Editing a minibinder against a Mortierella HIT domain protein

The starting design was a 65-residue minibinder that laid two helices against its target, a HIT domain-containing protein from Mortierella. The target sequence, which may be just one domain, was: MRHWHDDDNIIITDAYPKAKVHMLVLPRKPVDKVTDLVGEAGIRTVEGLIRVATTLMGTLKAENAYLDFKMGFHVIPSMRQLHLHVISQDFCSPYLRNAQHWNSFNTRFFIPPEEVIKTIREKGSFQKTAEELNTYGRMKKITMVCNQCSQAIKSVPMLHHHLSDHFTHKVKALTRM

The binder began as: MKIKIFNLPLGGLSPKDALRLYEVLREYLKENPEGDEEIYDEIYALMWRIQSVIESRFRSFIRAR

This is the structural model for those sequences.
């Protein structure tokens, strides 16, 4: 497994990858969550994560030209220590088992790191009110919507079938199979 | 007794045959969404492994162009 790091950040593979490629970029220093980030120090922390993640995505794209990638934070993380997700957009993983897994990457629950920086610049922090956090929590429970075609999907087995259909069409288009 | 379908060796499976098998398994799961959850999960995990065989052809084909 290829892992890249620098003096301030590390890269690891998610233990339960929700897509073909699912990696995490973490600062070495203790930072519990994205909503703890304040001021210029918070901005510099996110900028460092973006630099590492961007280099990583370039390598991943070169190795997997047929995949698309995004990076982002979960606004309400399930684990301590701040981590920036770098994840391919296929989501055909057997570890994707419920709507909350899907929606955590395919709604506004998945926050681009540039938006975190912008918010800290405008408001001084990325802290959220209890009402804002409840709104994000509800996003994890909404009806799933396909990231590729916007079709509403009512169950995880239907999502699996739908996403695998996208995969087979992509294969046939690229290889004339 | 659990069947560990995702450990099935896939050596020698051509990308074209892998795609055929993938589509058969995909259709089976569509027709049997309420079957045994463990079997469903293992077949879907096998599909993910078969996807890697299919994708190996992408890399070779794309790089050759």
């Amino acid at each position: 497994m290829r892992h890249w790091h620098d003096d301030d950040n590390i890269i690891i593979t998610d233990a339960y990858p929700k897509a073909k490629v699912h990696m995490l970029v973490l600062p070495r220093k203790p930072v519990d969550k994205v909503t703890d980030l304040v001021g210029e120090a918070g901005i510099r922390t996110v900028e460092g994560l973006i630099r590492v993640a961007t280099t990583l995505m370039g390598t991943l794209k070169a190795e997997n030209a047929y995949l698309d990638f995004k990076m982002g934070f979960h606004v309400i993380p399930s684990m301590r220590q701040l981590h920036l997700h770098v994840i391919s957009q296929d989501f055909c993983s057997p570890y994707l088992r419920n709507a909350q897994h899907w929606n955590s990457f395919n709604t506004r629950f998945f926050i681009p790191p540039e938006e975190v920086i912008k918010t800290i610049r405008e408001k001084g922090s990325f802290q959220k009110t209890a009402e804002e956090l409840n709104t994000y929590g509800r996003m994890k429970k909404i009806t799933m919507v396909c990231n590729q075609c916007s079709q509403a999907i009512k169950s995880v087995p239907m999502l699996h079938h739908h996403l695998s259909d996208h995969f087979t069409h992509k294969v046939k288009a690229l290889t004339r199979m | 007794m659990k069947i560990k379908i995702f450990n099935l060796p896939l050596g020698g499976l051509s990308p074209k045959d892998a795609l055929r098998l993938y589509e058969v398994l995909r259709e089976y799961l569509k027709e049997n969404p309420e079957g045994d959850e463990e079997i469903y999960d293992e077949i879907y995990a096998l599909m993910w492994r078969i996807q890697s065989v299919i994708e190996s052809r992408f890399r070779s084909f794309i790089r050759a162009r």

Binder helix 1 ran alongside a target helix, from His161 to Lys172. Binder helix 2 met the same helix and also reached target loops bearing Lys20, Tyr66, Pro94 and Arg97. All structures and outcomes here are model predictions, and none was checked by experiment. Each design was made from the best one so far, called the template, and compared with it.

The first design was Tyr22Ser + Arg26Asp + Tyr40Leu + Phe58Gln. Tyr22 had rested on target Ser164, Phe167 and Thr168, and Arg26 had formed a salt bridge with target Asp165. Tyr40 had hydrogen-bonded to target His160, while Phe58 had covered target Tyr66, Val171, Leu174 and Thr175. This variant was predicted to bind far less strongly, and it could not be placed reliably on the target. Removing aromatic rings and setting an acid beside Asp165 were both plausible causes, but could not be separated.

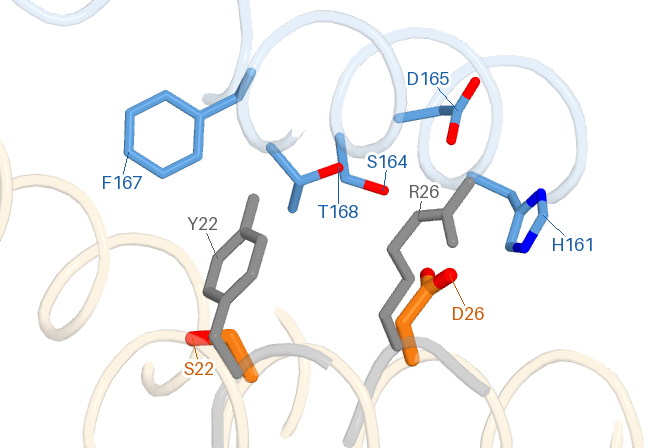
Arg26Asp and Tyr22Ser are laid onto the template's pose near target Ser164, Asp165 and Phe167, with old side chains gray, new ones orange and target residues blue. These views use one predicted model apiece and draw its polar contacts as dashes; the description keeps to bonds found in a majority of the models.

Next came Lys16Arg + Glu23Asp + Glu55Asp + Phe58Leu. Lys16 had touched target Met177, Glu23 and Glu55 had paired with target Lys172 and Lys20 respectively, and Phe58 had covered the patch around target Val171. In silico, affinity declined relative to the template. Both salt bridges survived, but Arg16 only grazed Met177, Asp55 lost target Phe167, and Leu58 reached only target Tyr66. The smaller side chains may have left hydrophobic surface uncovered.

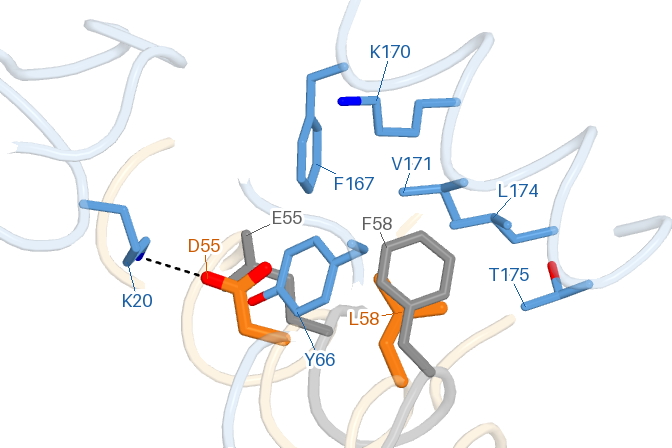
Glu55Asp and Phe58Leu are shown with target Lys20, Tyr66, Phe167 and Val171.

Trp48Asp replaced a helix 2 ring that had lain against target Ser93, Pro94 and Tyr95. After this edit, the binder was predicted to suffer a large loss in affinity, and no dependable pose emerged. A small, charged group was probably a poor substitute for a broad ring packed against proline.

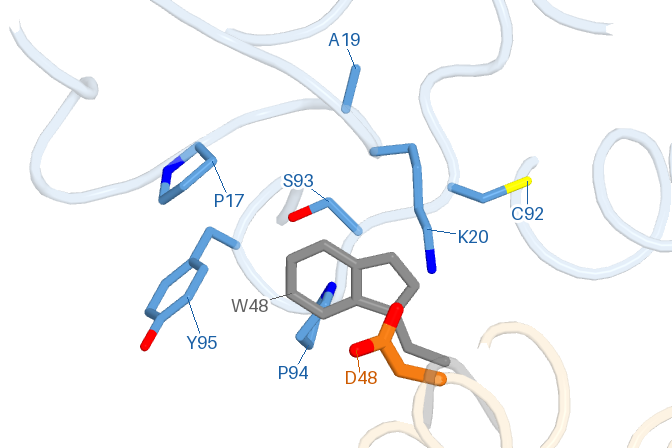
Trp48Asp is shown beside target Ser93, Pro94 and Tyr95.

Asp41Val changed the helix 2 residue that had formed a salt bridge with target Arg97. Carrying valine, the binder was expected to bind much less readily. Val41 hardly reached Arg97, and binder Tyr40 lost its hydrogen bond to target His160. Valine cannot hydrogen-bond through its side chain, which likely made it a poor partner for arginine.

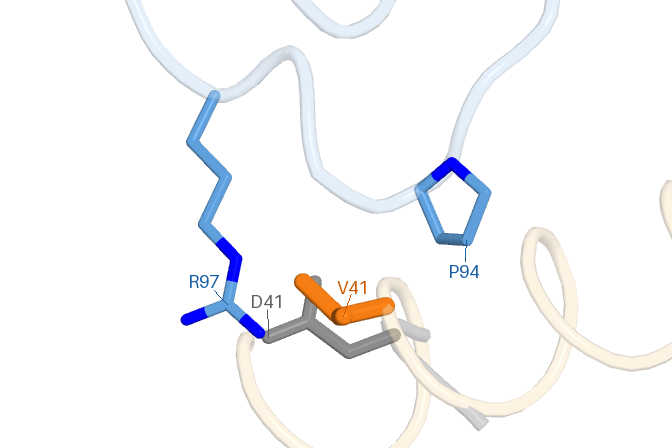
Asp41Val is shown with target Pro94 and Arg97.

Lys16Met altered a helix 1 residue that had touched only target Met177. The binder bearing it was modelled to engage the target far less tightly than the template did. Met16 made no lasting contact, and binder Tyr40 again lost its bond to target His160. These small changes did not readily explain so large a drop.

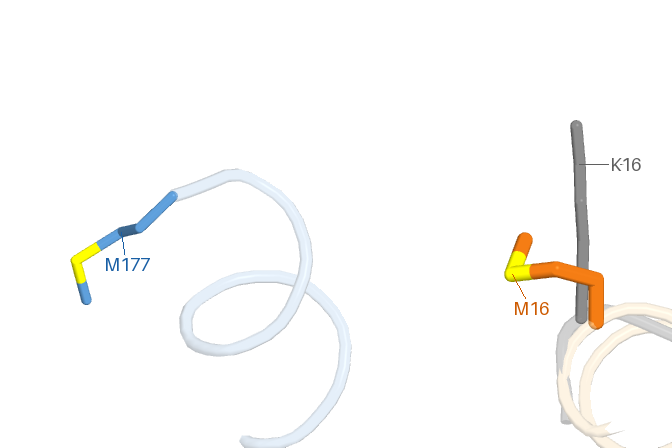
Lys16Met is shown with target Met177.

Lys30Arg kept the positive charge at a helix 1 position that had leaned on target His161. The variant was computed to bind much less strongly. Arg30 still touched His161, although binder Phe58 slipped off target Tyr66 and binder Tyr40 lost its hydrogen bond. The bulkier tip may have shifted the binder, but the local contacts gave no clear reason.

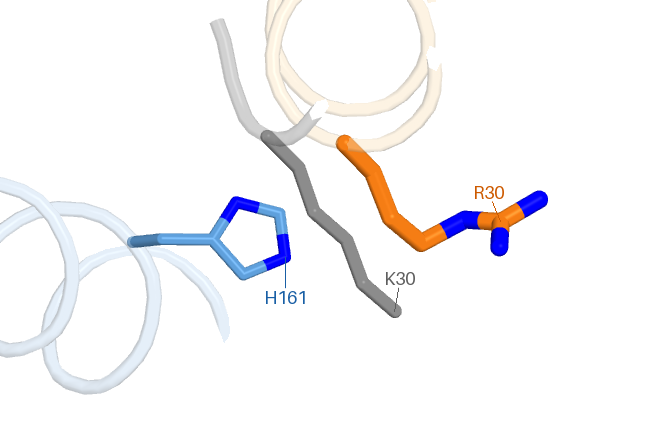
Lys30Arg is shown with target His161.

Trp48Glu put a longer acid in place of the ring lying on target Ser93, Pro94 and Tyr95. In silico, affinity fell far below the template's, and the binder had no reliable placement. Extra reach had not helped, suggesting that this loop needed a flat packing surface that neither acid offered.

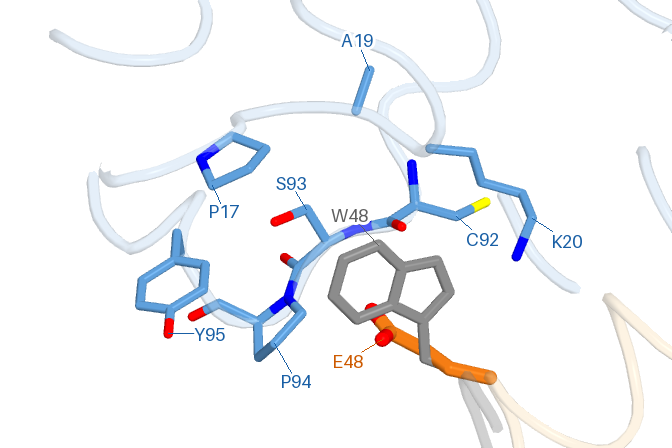
Trp48Glu is shown beside target Ser93, Pro94 and Tyr95.

Leu19Phe enlarged a helix 1 residue that had sat against target Thr168, Val171, Lys172 and Met177. After this edit, the binder showed a predicted gain in affinity, and it became the template. Phe19 left Met177 but kept the other partners, perhaps covering their nonpolar parts more fully. Elsewhere, binder Glu37 paired with target Arg97, Tyr44 bonded to the backbone of target His161, and Trp48 reached target Cys92. Binder Tyr40 lost its bond to target His160 here too, so that loss alone was unlikely to explain the earlier declines.

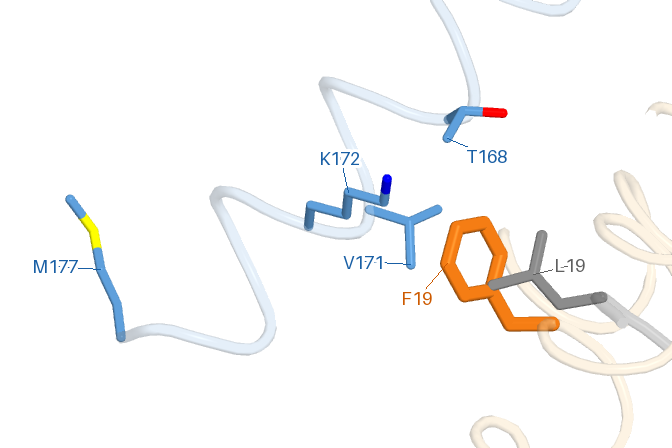
Leu19Phe is shown with target Thr168, Val171, Lys172 and Met177.

Arg59Gln lay in the loop after helix 2, where the arginine now only brushed target Tyr66. With glutamine, the binder was expected to bind about as before, so the edit was not kept. Gln59 settled against target Ala65 and Tyr66. The positive charge apparently mattered little at this edge.

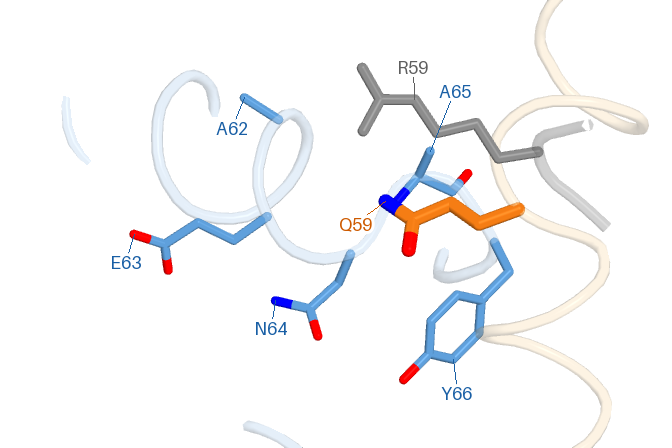
Arg59Gln is shown with the target stretch from Ala62 to Tyr66.

The next design was Arg26Ser + Glu55Ile + Phe58Met + Ile62Leu. Arg26 and Glu55 had made salt bridges with target Asp165 and Lys20 respectively, and Phe58 and Ile62 had both touched target Tyr66. This binder was modelled to engage the target about as tightly as the template, which stayed. Ser26 hydrogen-bonded to target His161 and Ser164, and Ile55 packed against target Lys20, Tyr66 and Phe167. Met58 spanned the patch around target Val171, while Leu62 grazed target Leu174. The new hydrogen bonds and packing may have offset the missing salt bridges.

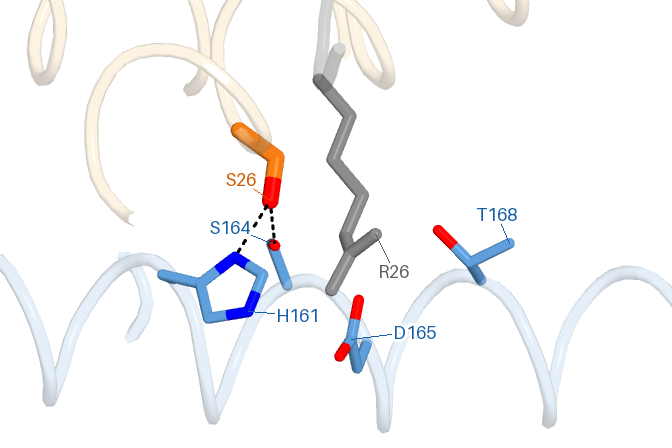
Arg26Ser is shown with target His161, Ser164, Asp165 and Thr168.

Met47Phe placed a ring on helix 2 where methionine had just skimmed target Ser164. The variant was predicted to bind far less strongly, and no trustworthy pose was found. A rigid ring may not have fitted the space that flexible methionine occupied.

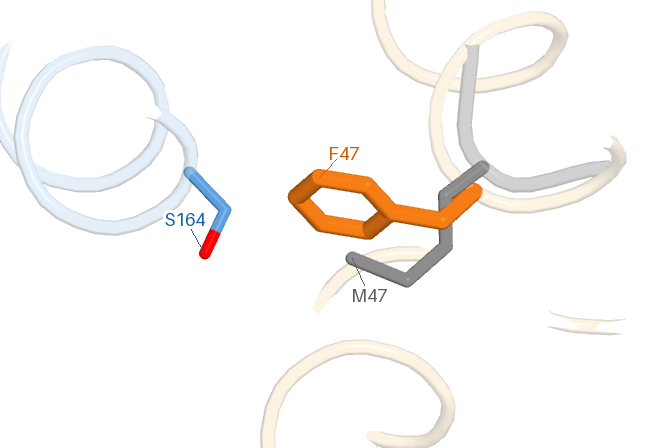
Met47Phe is laid onto the template's pose beside target Ser164.

Tyr22Phe + Tyr44Thr + Trp48Tyr + Glu55Leu followed. Tyr22 had rested on target Ser164 and Phe167, Tyr44 had contacted target His160 and His161, Trp48 had spanned target Cys92 to Pro94 and His160, and Glu55 had paired with target Lys20. In silico, affinity declined sharply relative to the template. Phe22 kept its packing and Tyr48 added hydrogen bonds, including one to His160. However, Thr44 lost the backbone bond to His161, and Leu55 lost the salt bridge. Since isoleucine at 55 had been tolerated in another combination, shrinking residue 44 was a reasonable but unproven suspect.

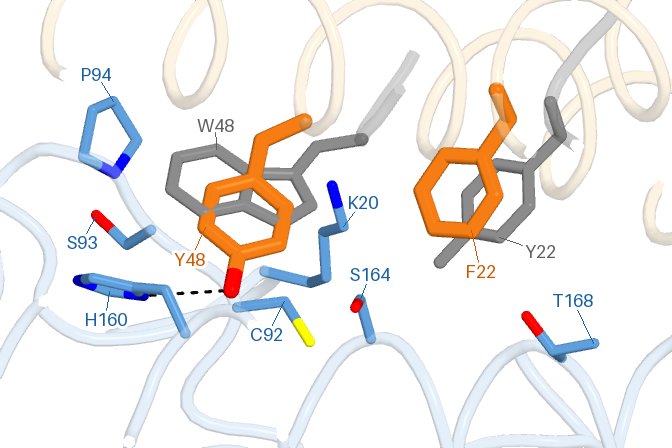
Trp48Tyr and Tyr22Phe are shown with target Cys92, Pro94, His160 and Ser164.

Another design combined Arg26Lys + Asp41Gln + Trp48Tyr + Ile62Lys. Arg26 had engaged target His161, Ser164 and Asp165, and Asp41 had by now almost lost touch with target Arg97. Trp48 had lain between the target's Pro94 loop and His160, and Ile62 on target Tyr66. After these edits, the binder showed a predicted gain in affinity and became the template. Lys26 kept the Asp165 salt bridge and hydrogen-bonded to target Thr168. Gln41 bonded to Arg97, Tyr48 retained its packing while bonding to His160, and Lys62 made no lasting contact. The added hydrogen bonds may have helped, but no single edit could be credited, and Tyr48 had also appeared in the much poorer preceding design.

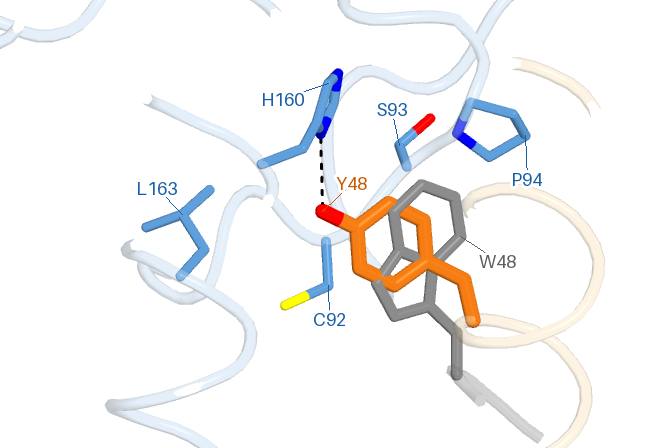
Trp48Tyr is shown with target Cys92, Ser93, Pro94, His160 and Leu163.

Lys16Glu reversed the charge of a residue that no longer had a steady target partner. Carrying it, the binder was expected to bind about as before, and the template stayed. Glu16 likewise stayed clear of the target. This fitted a peripheral position, though it left the earlier methionine result unexplained.

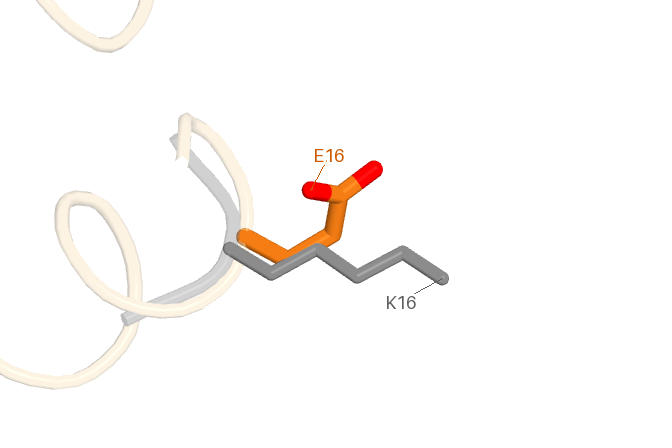
Lys16Glu is shown with no target residue close enough to draw.

Phe19Trp + Tyr22Ser + Lys26Glu + Arg57Lys came next. Phe19 had covered target Thr168, Val171 and Lys172, Tyr22 had contacted target Ser164 and Phe167, Lys26 had paired with target Asp165, and Arg57 had grazed target Thr175. This binder was modelled to engage the target far less tightly than the template, without a credible pose. Like the first design, it combined serine at 22 with an acid at 26. Lost packing or repulsion from Asp165 could have been responsible, as could the larger ring at 19.

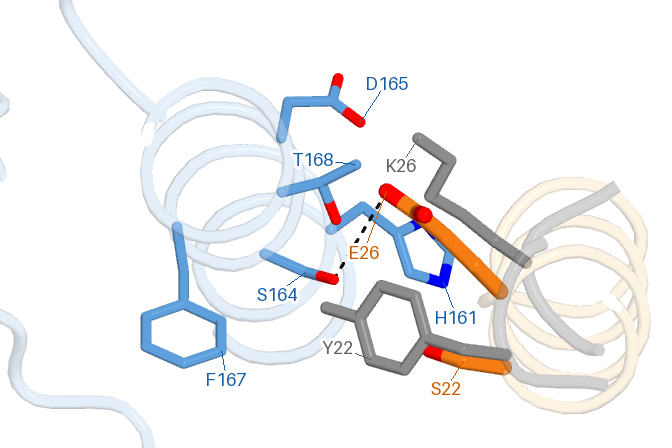
Lys26Glu and Tyr22Ser are shown with target His161, Ser164, Asp165, Phe167 and Thr168.

Met47Lys introduced a charge where methionine had lightly touched target Ser164. The variant was predicted to bind less strongly. Lys47 hydrogen-bonded to Ser164, but binder Tyr22 moved its bond from that residue's backbone to its side chain, and binder Gln51 lost its bond to target Lys20. Taken with the phenylalanine result, this suggested a confined spot suited to a flexible, uncharged side chain.

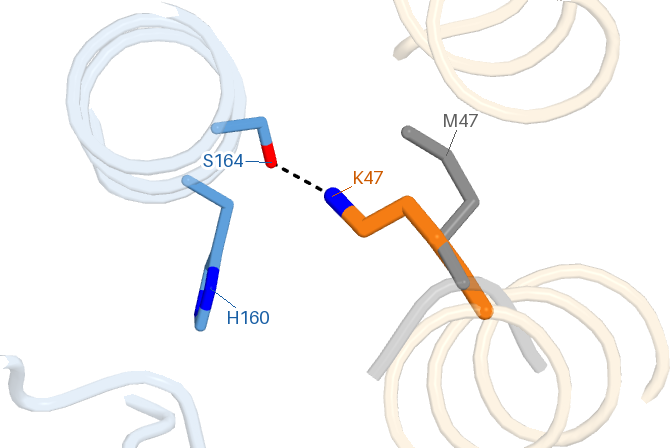
Met47Lys is shown with target His160 and Ser164.

Gln51Lys changed a helix 2 residue that had hydrogen-bonded to target Lys20 and packed against target Cys92 and Phe167. In silico, affinity dropped far below the template's. Lys51 kept Cys92 and Phe167 but lost Lys20 entirely. Replacing a hydrogen-bond acceptor with a positive charge probably repelled the target lysine.

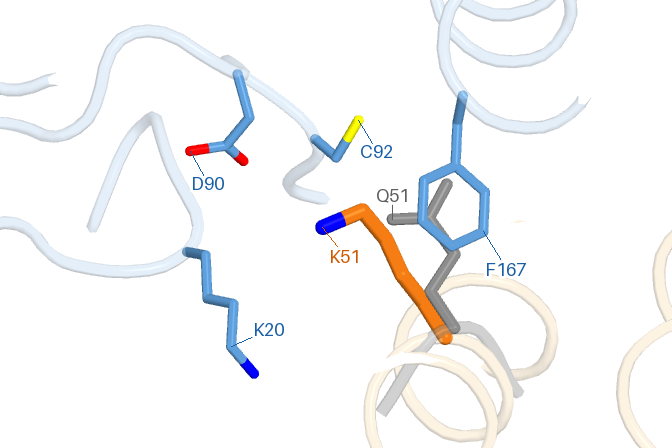
Gln51Lys is shown with target Lys20, Asp90, Cys92 and Phe167.

Tyr44Phe removed the hydroxyl from a helix 2 ring resting on target His160 and His161. After this edit, predicted affinity was on par with the template, which was retained. Phe44 touched both histidines, suggesting that the ring mattered more than its hydroxyl.

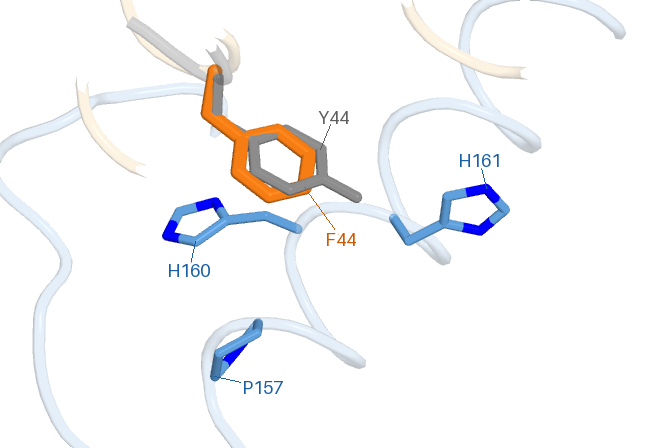
Tyr44Phe is shown with target Pro157, His160 and His161.

The best design overall carried Leu19Phe + Arg26Lys + Asp41Gln + Trp48Tyr + Ile62Lys. It was predicted to bind better than the start, with a confidently modelled interface, and its sequence was: MKIKIFNLPLGGLSPKDAFRLYEVLKEYLKENPEGDEEIYQEIYALMYRIQSVIESRFRSFKRAR

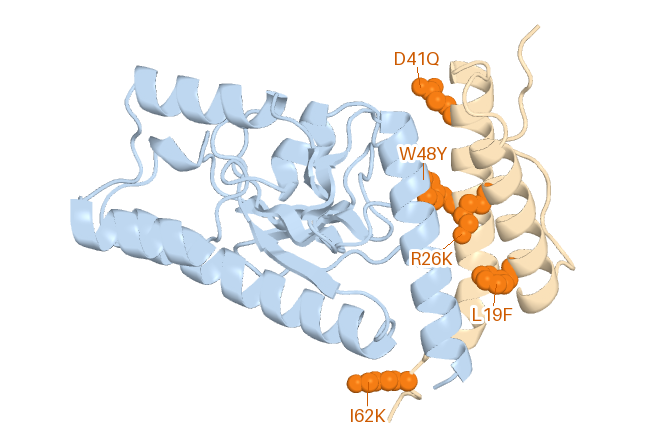
The whole final complex is shown with the target pale blue, the binder pale orange and the side chains that differ from the start as orange spheres.

Taken together, the predictions favored broad packing along the target helix. Phenylalanine at binder position 19, against target Thr168, Val171 and Lys172, was the only edit to help on its own. The best design also kept rings at 22 beside target Phe167 and at 44 against target His160 and His161, where phenylalanine served as well as tyrosine. Position 48 favored tryptophan or tyrosine on the target's Pro94 loop. Position 58 suited phenylalanine, or possibly methionine, near target Tyr66 and Leu174.

Around that packing, the predictions favored polar partners matched to the target's charges: lysine or arginine at binder 26 for Asp165, aspartate or glutamine at 41 for Arg97, and glutamine at 51 for Lys20. Glutamate at 55 also paired with Lys20, although that salt bridge and the one at 26 were dispensable in one combination. The predictions argued against acids at 48, valine at 41, lysine at 51, and phenylalanine or lysine in place of Met47. Methionine at 16 and arginine at 30 were disfavored for unclear reasons, as was serine at 22 together with an acid at 26, a pairing seen only alongside other edits.